The target is a carrier domain-containing protein from an unclassified Micromonospora.

Target sequence: MNTEKHEQLGDPVTTNEPVREPGTVVRDVVAAAWRDALRVERVGDDDNFFRLGGDSLTAARLAAALRTALDVRVPMSAVFEHPTVAELAAALRAEHGPALDETAEQYLTVLGYSDADTASILGRLE

Starting minibinder: MSLSEKIYEFRDILGQFLEYAEYVVREVKKNGASREQKEEILREFADFIAFLERRLKEIKEEAEQ

Modelled complex:
Amino acid sequence: MNTEKHEQLGDPVTTNEPVREPGTVVRDVVAAAWRDALRVERVGDDDNFFRLGGDSLTAARLAAALRTALDVRVPMSAVFEHPTVAELAAALRAEHGPALDETAEQYLTVLGYSDADTASILGRLE
Amino acid sequence: MSLSEKIYEFRDILGQFLEYAEYVVREVKKNGASREQKEEILREFADFIAFLERRLKEIKEEAEQ
């Protein structure tokens, strides 16, 4: 007589992903893109992109990453005009409105999920 | 920041734009570009030129004070 396991019963527990405060999620996306473009582990809100070793090519890479993450146009000149994380995030939100917060939040959720799942997936795809 | 330092900063920004433009031209020559990609390149140039104009106006206004 076989005992088959059936699917979980009851409602799934809502994930414990952090609830981000309004107005900071775009900043967090920008900071993540900065860390990747500059290949650094930490950036402060008031660090200057170019003092950290950024140049026009890394600024263009940053802008491209933000276009993908936020699904809006981000010119590389914006990085020169707003050379800190705080300034760039504020400028993008001012230009594209508070709806940008939702796109940023979706991106951060996928990023957190993707990091954990990428490690698991890569182990299976060897 | 002194006027001279602002002029040097402006030159540095100009140099950064030139490096970017040269990179983009090399990429287009090497890999080609769609019409949409070429239009976006021109918009990037226009946006950077607009930024340079604003920065230059700010420097000139500060020098006149």

Every structure and outcome here is a computed prediction, not a laboratory measurement.

## Mutant 1

Problem: The binder's E19 grazes the target's S56, F51 rests on the target's F80 and E81, and R54 forms a salt bridge with that E81. Is E19L+F51Y+R54I predicted to bind more strongly or more weakly than the starting design?

Solution: More weakly. No reliable binding pose emerges. Isoleucine cannot pair with a negative charge, which may contribute.

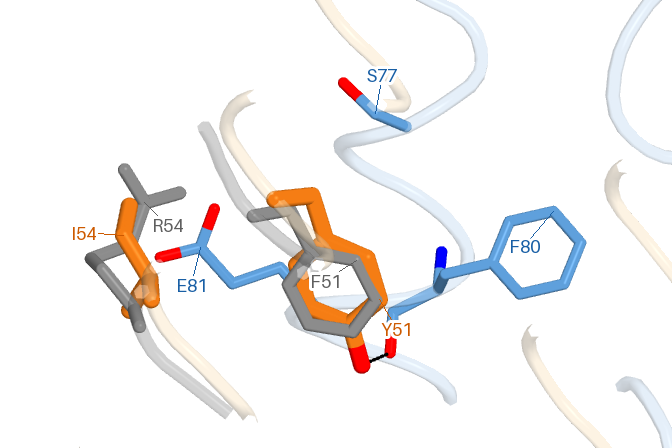
F51Y and R54I near the target's F80 and E81, with old side chains gray, new ones orange and target residues blue. Here and below, any dashes link polar atoms that lie close in one sampled model; only those that persist from model to model count as bonds in the text.

## Mutant 2

Problem: The binder's Y20 lies against the target's A60 and M76, and R54 pairs with the target's E81. Estimate whether Y20V+R54H improves, impairs or maintains binding.

Solution: It likely impairs it severely. The pose is again uncertain. Valine may be too short for this nonpolar patch, and histidine is mostly uncharged.

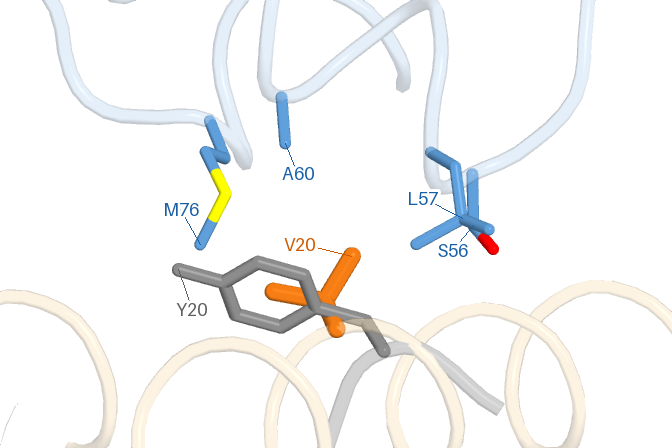
Y20V near the target's A60 and M76.

## Mutant 3

Problem: The binder's E19 brushes the target's S56, and Y23 sits on the target's L57. Is E19F+Y23H a predicted gain, loss or wash?

Solution: A gain, and both changes carry forward. F19 and H23 both meet L57, although the binder's E44 leaves the target's P75. Replacing a charge with a nonpolar ring plausibly covers the leucine better.

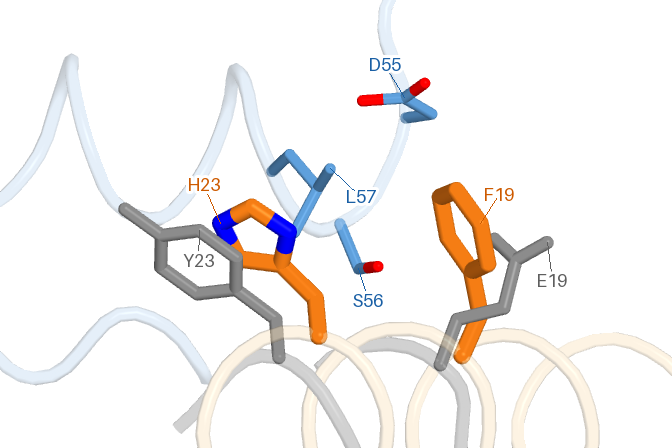
E19F and Y23H near the target's S56 and L57.

## Mutant 4

Problem: The binder's F19 covers the target's L57, while R55 has no lasting contact. Does F19M+R55Y make a better predicted binder?

Solution: No, a worse one. M19 leaves L57 and only skims the target's D55 and S56, and Y55 stays unengaged. The lost leucine contact is the likelier cause.

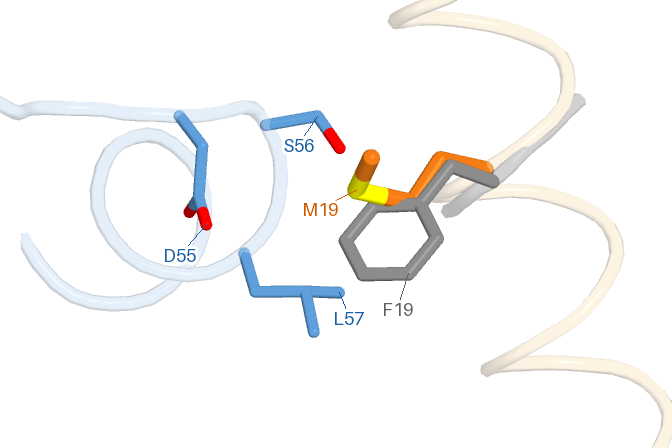
F19M near the target's D55, S56 and L57.

## Mutant 5

Problem: The binder's F19 and H23 contact the target's L57, Y20 its A60 and M76, and R54 its E81. Characterise the predicted effect of F19S+Y20F+H23V+R54K.

Solution: Strongly unfavourable. F20 and K54 preserve the old contacts, but S19 merely grazes the target's S56 and V23 hardly reaches L57. The smaller side chains probably leave that leucine exposed.

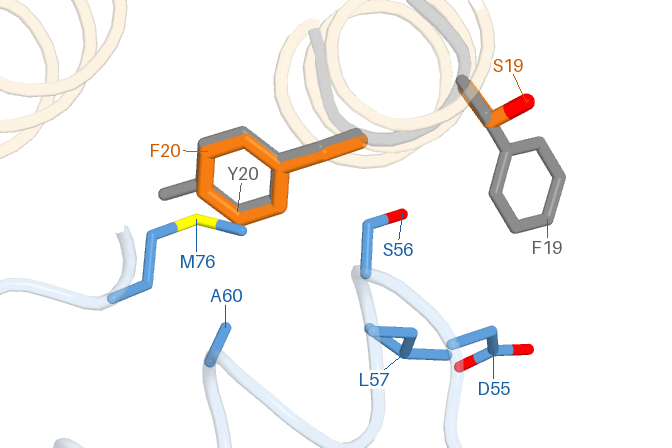
Y20F and F19S near the target's L57, A60 and M76.

## Mutant 6

Problem: The binder's I13 touches the target's F80, R43 lies against the like-charged target residue R73, and E44 hydrogen-bonds to the backbone of the target's M76. Compared with the best design so far, does I13Y+R43W+E44N improve predicted binding?

Solution: No, it is about on a par, so nothing carries forward. Y13 keeps F80, W43 spans the target's R73 and P75, and N44 touches M76 without the hydrogen bond. The binder's D47 takes up that backbone bond but loses its salt bridge to R73. Gains and losses may cancel.

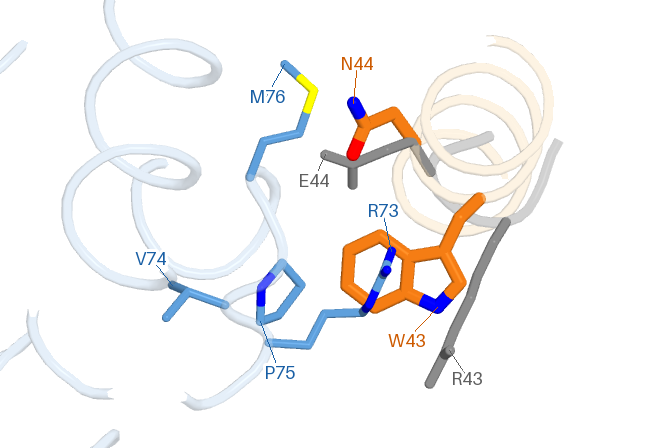
R43W and E44N near the target's R73, P75 and M76.

## Mutant 7

Problem: The binder's F19 meets the target's L57, R43 its R73, F48 its M76, S77 and F80, and R54 its E81. Is F19H+R43T+F48Y+R54F expected to bind more strongly or more weakly?

Solution: Far more weakly, with no dependable pose. The change at 54 rules out a salt bridge, and a hydroxyl at 48 may suit its largely nonpolar surroundings poorly.

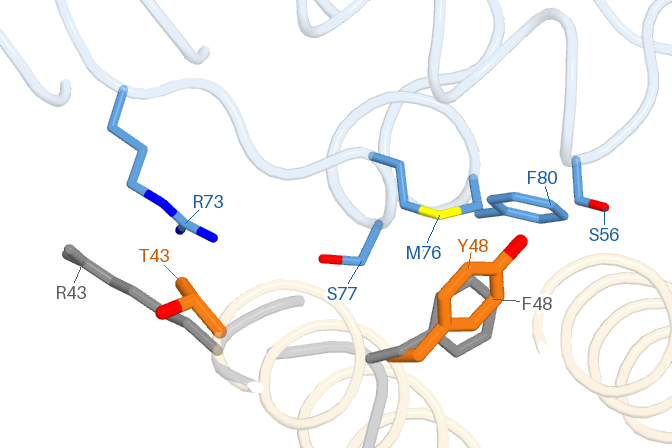
F48Y and R43T, overlaid on the earlier pose, near the target's R73, M76 and F80.

## Mutant 8

Problem: The binder's D12, R55 and E62 have no stable target partners, and R43 adjoins the target's R73. Estimate whether D12F+R43W+R55K+E62K improves, impairs or maintains binding.

Solution: It likely improves it, and all four changes carry forward. F12 reaches the target's F50, W43 lies across its R73 and P75, and K55 and K62 remain unengaged. The binder's E40 and D47 lose their salt bridges to R73, while D47 gains a hydrogen bond to the target's S77. New aromatic contacts and less repulsion may explain the gain, but mutant 6 shows that W43 does not guarantee one.

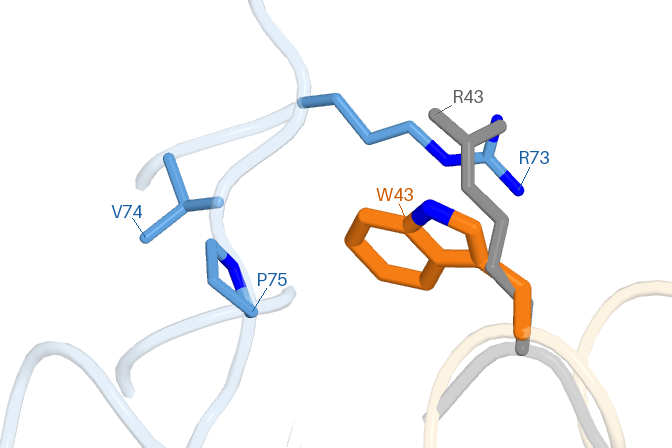
R43W near the target's R73, V74 and P75.

## Mutant 9

Problem: The binder's Q16 hydrogen-bonds to the target's S56 and nestles against its D55 and F80. D47 contacts the target's P75 and S77, and F48 its M76, S77 and F80. Is Q16I+D47S+F48R a predicted gain, loss or wash?

Solution: A large loss, with no credible pose. Isoleucine's side chain cannot hydrogen-bond, and arginine brings charge to a greasy patch. Either could be costly.

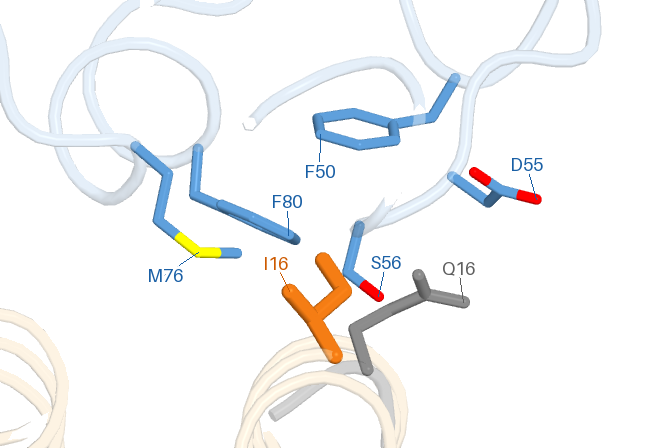
Q16I, overlaid on the earlier pose, near the target's D55, S56 and F80.

## Mutant 10

Problem: The binder's Y20 covers the target's A60 and M76, and F48 its M76, S77 and F80. Does Y20I+F48M make a better predicted binder?

Solution: No, a much worse one. I20 trades A60 for the target's S56, M48 keeps the same partners, and the binder's F19 slips off the target's L57. Nonpolar character alone seems insufficient, so ring shape may matter.

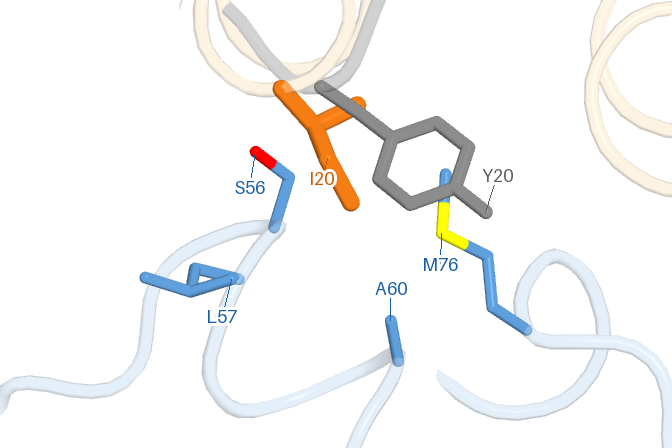
Y20I near the target's S56, A60 and M76.

## Mutant 11

Problem: The binder's E9, L56 and K60 make no sustained contact with the target. Characterise the predicted effect of E9D+L56A+K60I.

Solution: Favourable, and all three changes carry forward. None of the new residues engages the target either, so the contacts do not explain the gain.

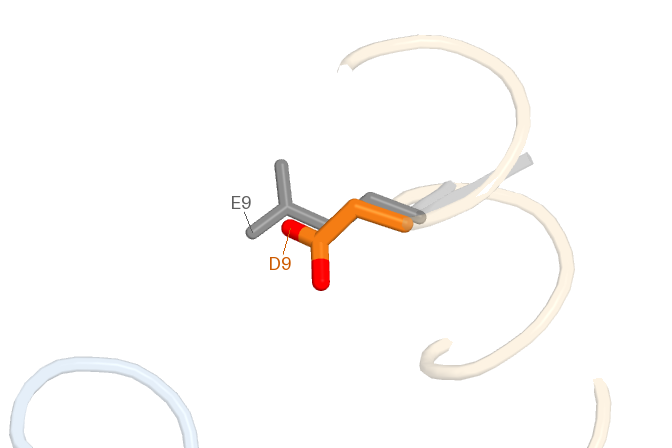
E9D, with no target residue near enough to draw.

## Mutant 12

Problem: The binder's Q16 bonds to the target's S56 beside D55 and F80, H23 touches its L57, and D47 meets its P75 and bonds to its S77. Compared with the best design so far, does Q16N+H23Y+D47Q improve predicted binding?

Solution: No, it declines sharply. N16 keeps the backbone-mediated bonds but loses S56's side chain and the D55 contact. Q47 loses the S77 bond, while Y23 stays on L57. Asparagine may be too short to reproduce glutamine's network.

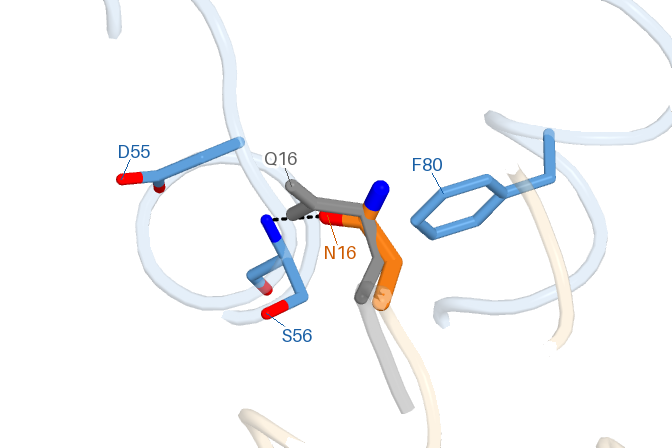
Q16N near the target's D55, S56 and F80.

## Mutant 13

Problem: The binder's F12 now touches the target's F50 and F80, and E44 lies against the target's M76 and bonds to its backbone. Is F12G+E44W expected to bind more strongly or more weakly?

Solution: Much more weakly. G12 loses both rings. W44 reaches the target's A60, A63 and M76 without the hydrogen bond, and the binder's Y20 loses A60. Tryptophan may crowd its neighbour, and glycine may also loosen the first helix.

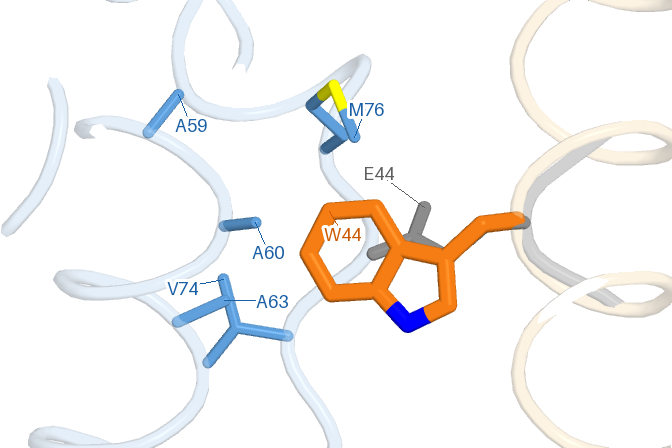
E44W near the target's A60, A63 and M76, with the old binder overlaid on the new pose.

## Mutant 14

Problem: The binder's Q16 bonds to the target's S56, and F51 lies over the target's S77, F80 and E81. Estimate whether Q16G+F51I improves, impairs or maintains binding.

Solution: It likely impairs it greatly, and the pose is unresolved. Both old residues border F80, so shrinking them may strip cover from that ring as well as weaken the hold on S56.

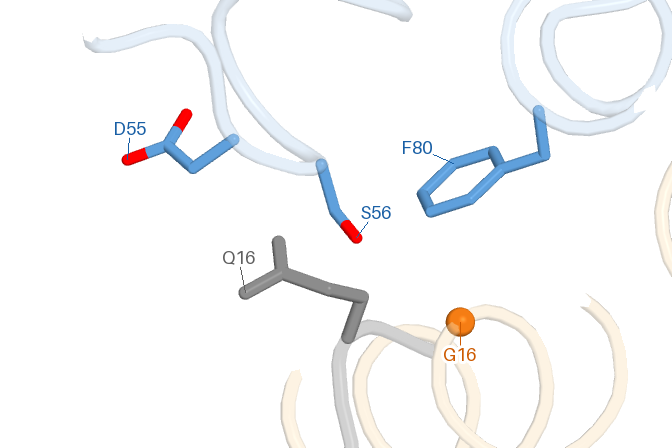
Q16G near the target's D55, S56 and F80.

## Mutant 15

Problem: The binder's Y20 contacts the target's A60 and M76, E44 bonds to the backbone of that M76, and D47 bonds to the target's S77. Is Y20H+E44L+D47S a predicted gain, loss or wash?

Solution: A heavy loss, with no trustworthy pose. Mutant 6 managed without E44's bond, but there D47 supplied a substitute. Losing both acids may leave this stretch of the target without a polar partner.

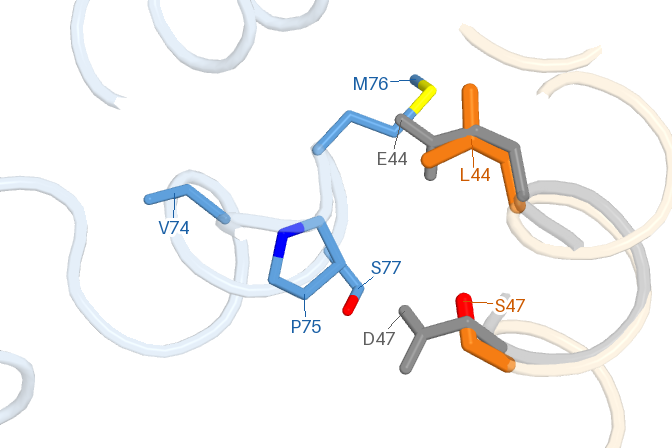
D47S and E44L, overlaid on the earlier pose, near the target's P75, M76 and S77.

## Mutant 16

Problem: The binder's F19 and H23 share the target's L57, E40 again pairs with its R73, and F48 covers its M76, S77 and F80. Does F19M+H23Q+E40S+F48L make a better predicted binder?

Solution: No, a far worse one. Q23 and L48 keep their partners, but M19 shifts to the target's D55, S40 disengages, and the binder's Q16 loses a bond to the target's S56. As in mutant 4, methionine seems a poor match for L57.

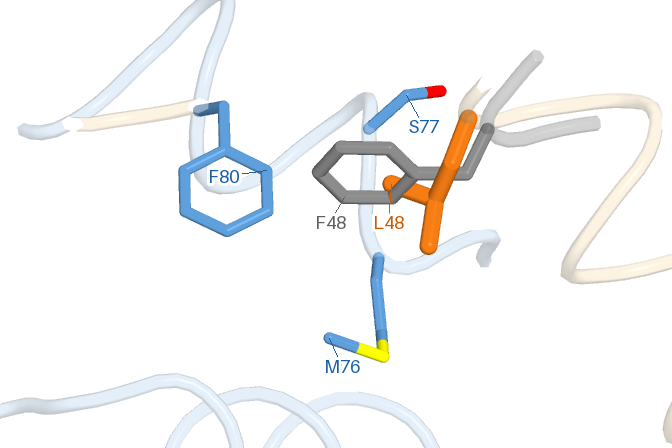
F48L near the target's M76, S77 and F80.

## Mutant 17

Problem: The binder's H23 rests on the target's L57, and E44 touches and hydrogen-bonds to the target's M76. Characterise the predicted effect of H23W+E44D.

Solution: Very unfavourable. W23 still meets L57, but D44 has no lasting contact, and the binder's F48 leaves the target's S77. Aspartate keeps the charge yet apparently misses M76, though tryptophan's bulk could also be responsible.

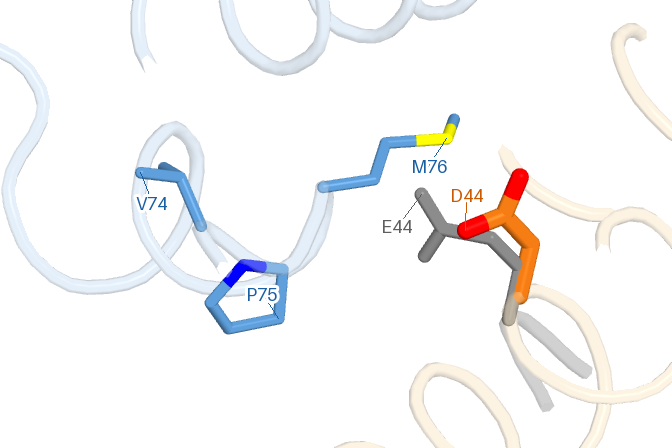
E44D near the target's V74, P75 and M76.

## Mutant 18

Problem: The binder's I13 grazes the target's F80, F19 meets its L57, Y20 its A60 and M76, and F48 its M76, S77 and F80. Compared with the best design so far, does I13A+F19E+Y20L+F48L improve predicted binding?

Solution: No, it falls steeply. A13 touches F80 and L48 keeps its partners, but E19 leaves L57, L20 loses A60, and the binder's F12 loses F80. A new salt bridge between the binder's K55 and the target's E81 apparently cannot offset the missing rings.

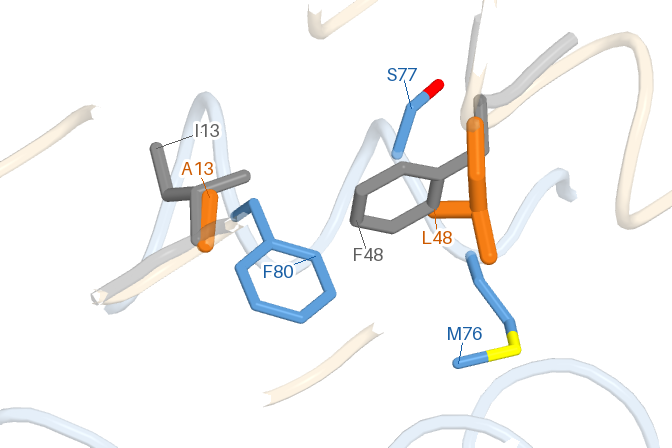
F48L and I13A near the target's M76, S77 and F80.

## The final design

Mutant 11 is the best overall, with a confidently modelled interface and far better predicted binding than the start. It carries E9D+D12F+E19F+Y23H+R43W+R55K+L56A+K60I+E62K.

Final sequence: MSLSEKIYDFRFILGQFLFYAEHVVREVKKNGASREQKEEILWEFADFIAFLERKAKEIIEKAEQ

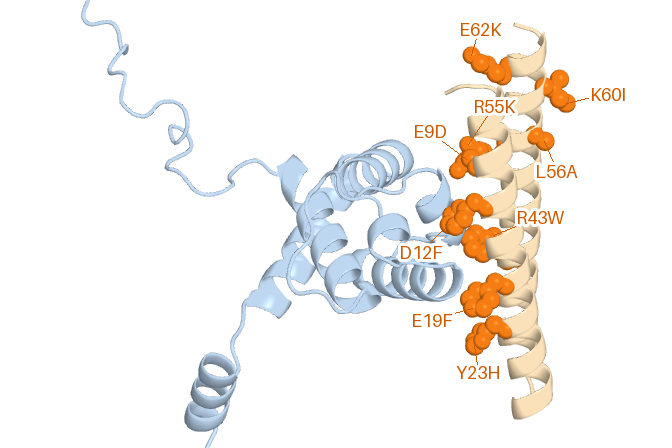
The final complex, with the target pale blue, the binder pale orange and side chains that differ from the start as orange spheres.

No change was tested alone, so preferences at single positions are inferences. On the binder's first helix, the predictions favour glutamine at 16 to hydrogen-bond with the target's S56, surrounded by rings: F12 for the target's F50 and F80, F19 and H23 for its L57, and Y20 for its A60 and M76.

On the second helix, they favour F48 and F51 around the target's F80, and W43 over its R73 and P75. Polar residues complete the fit: E44 for the backbone of the target's M76, D47 for its S77, R54 for its E81 and, less consistently, E40 for its R73.

The predictions discourage shortening Q16, replacing the interface rings with small, aliphatic or charged side chains, and removing the positive charge at 54. Keeping a residue's general chemistry appears insufficient when its reach or shape changes.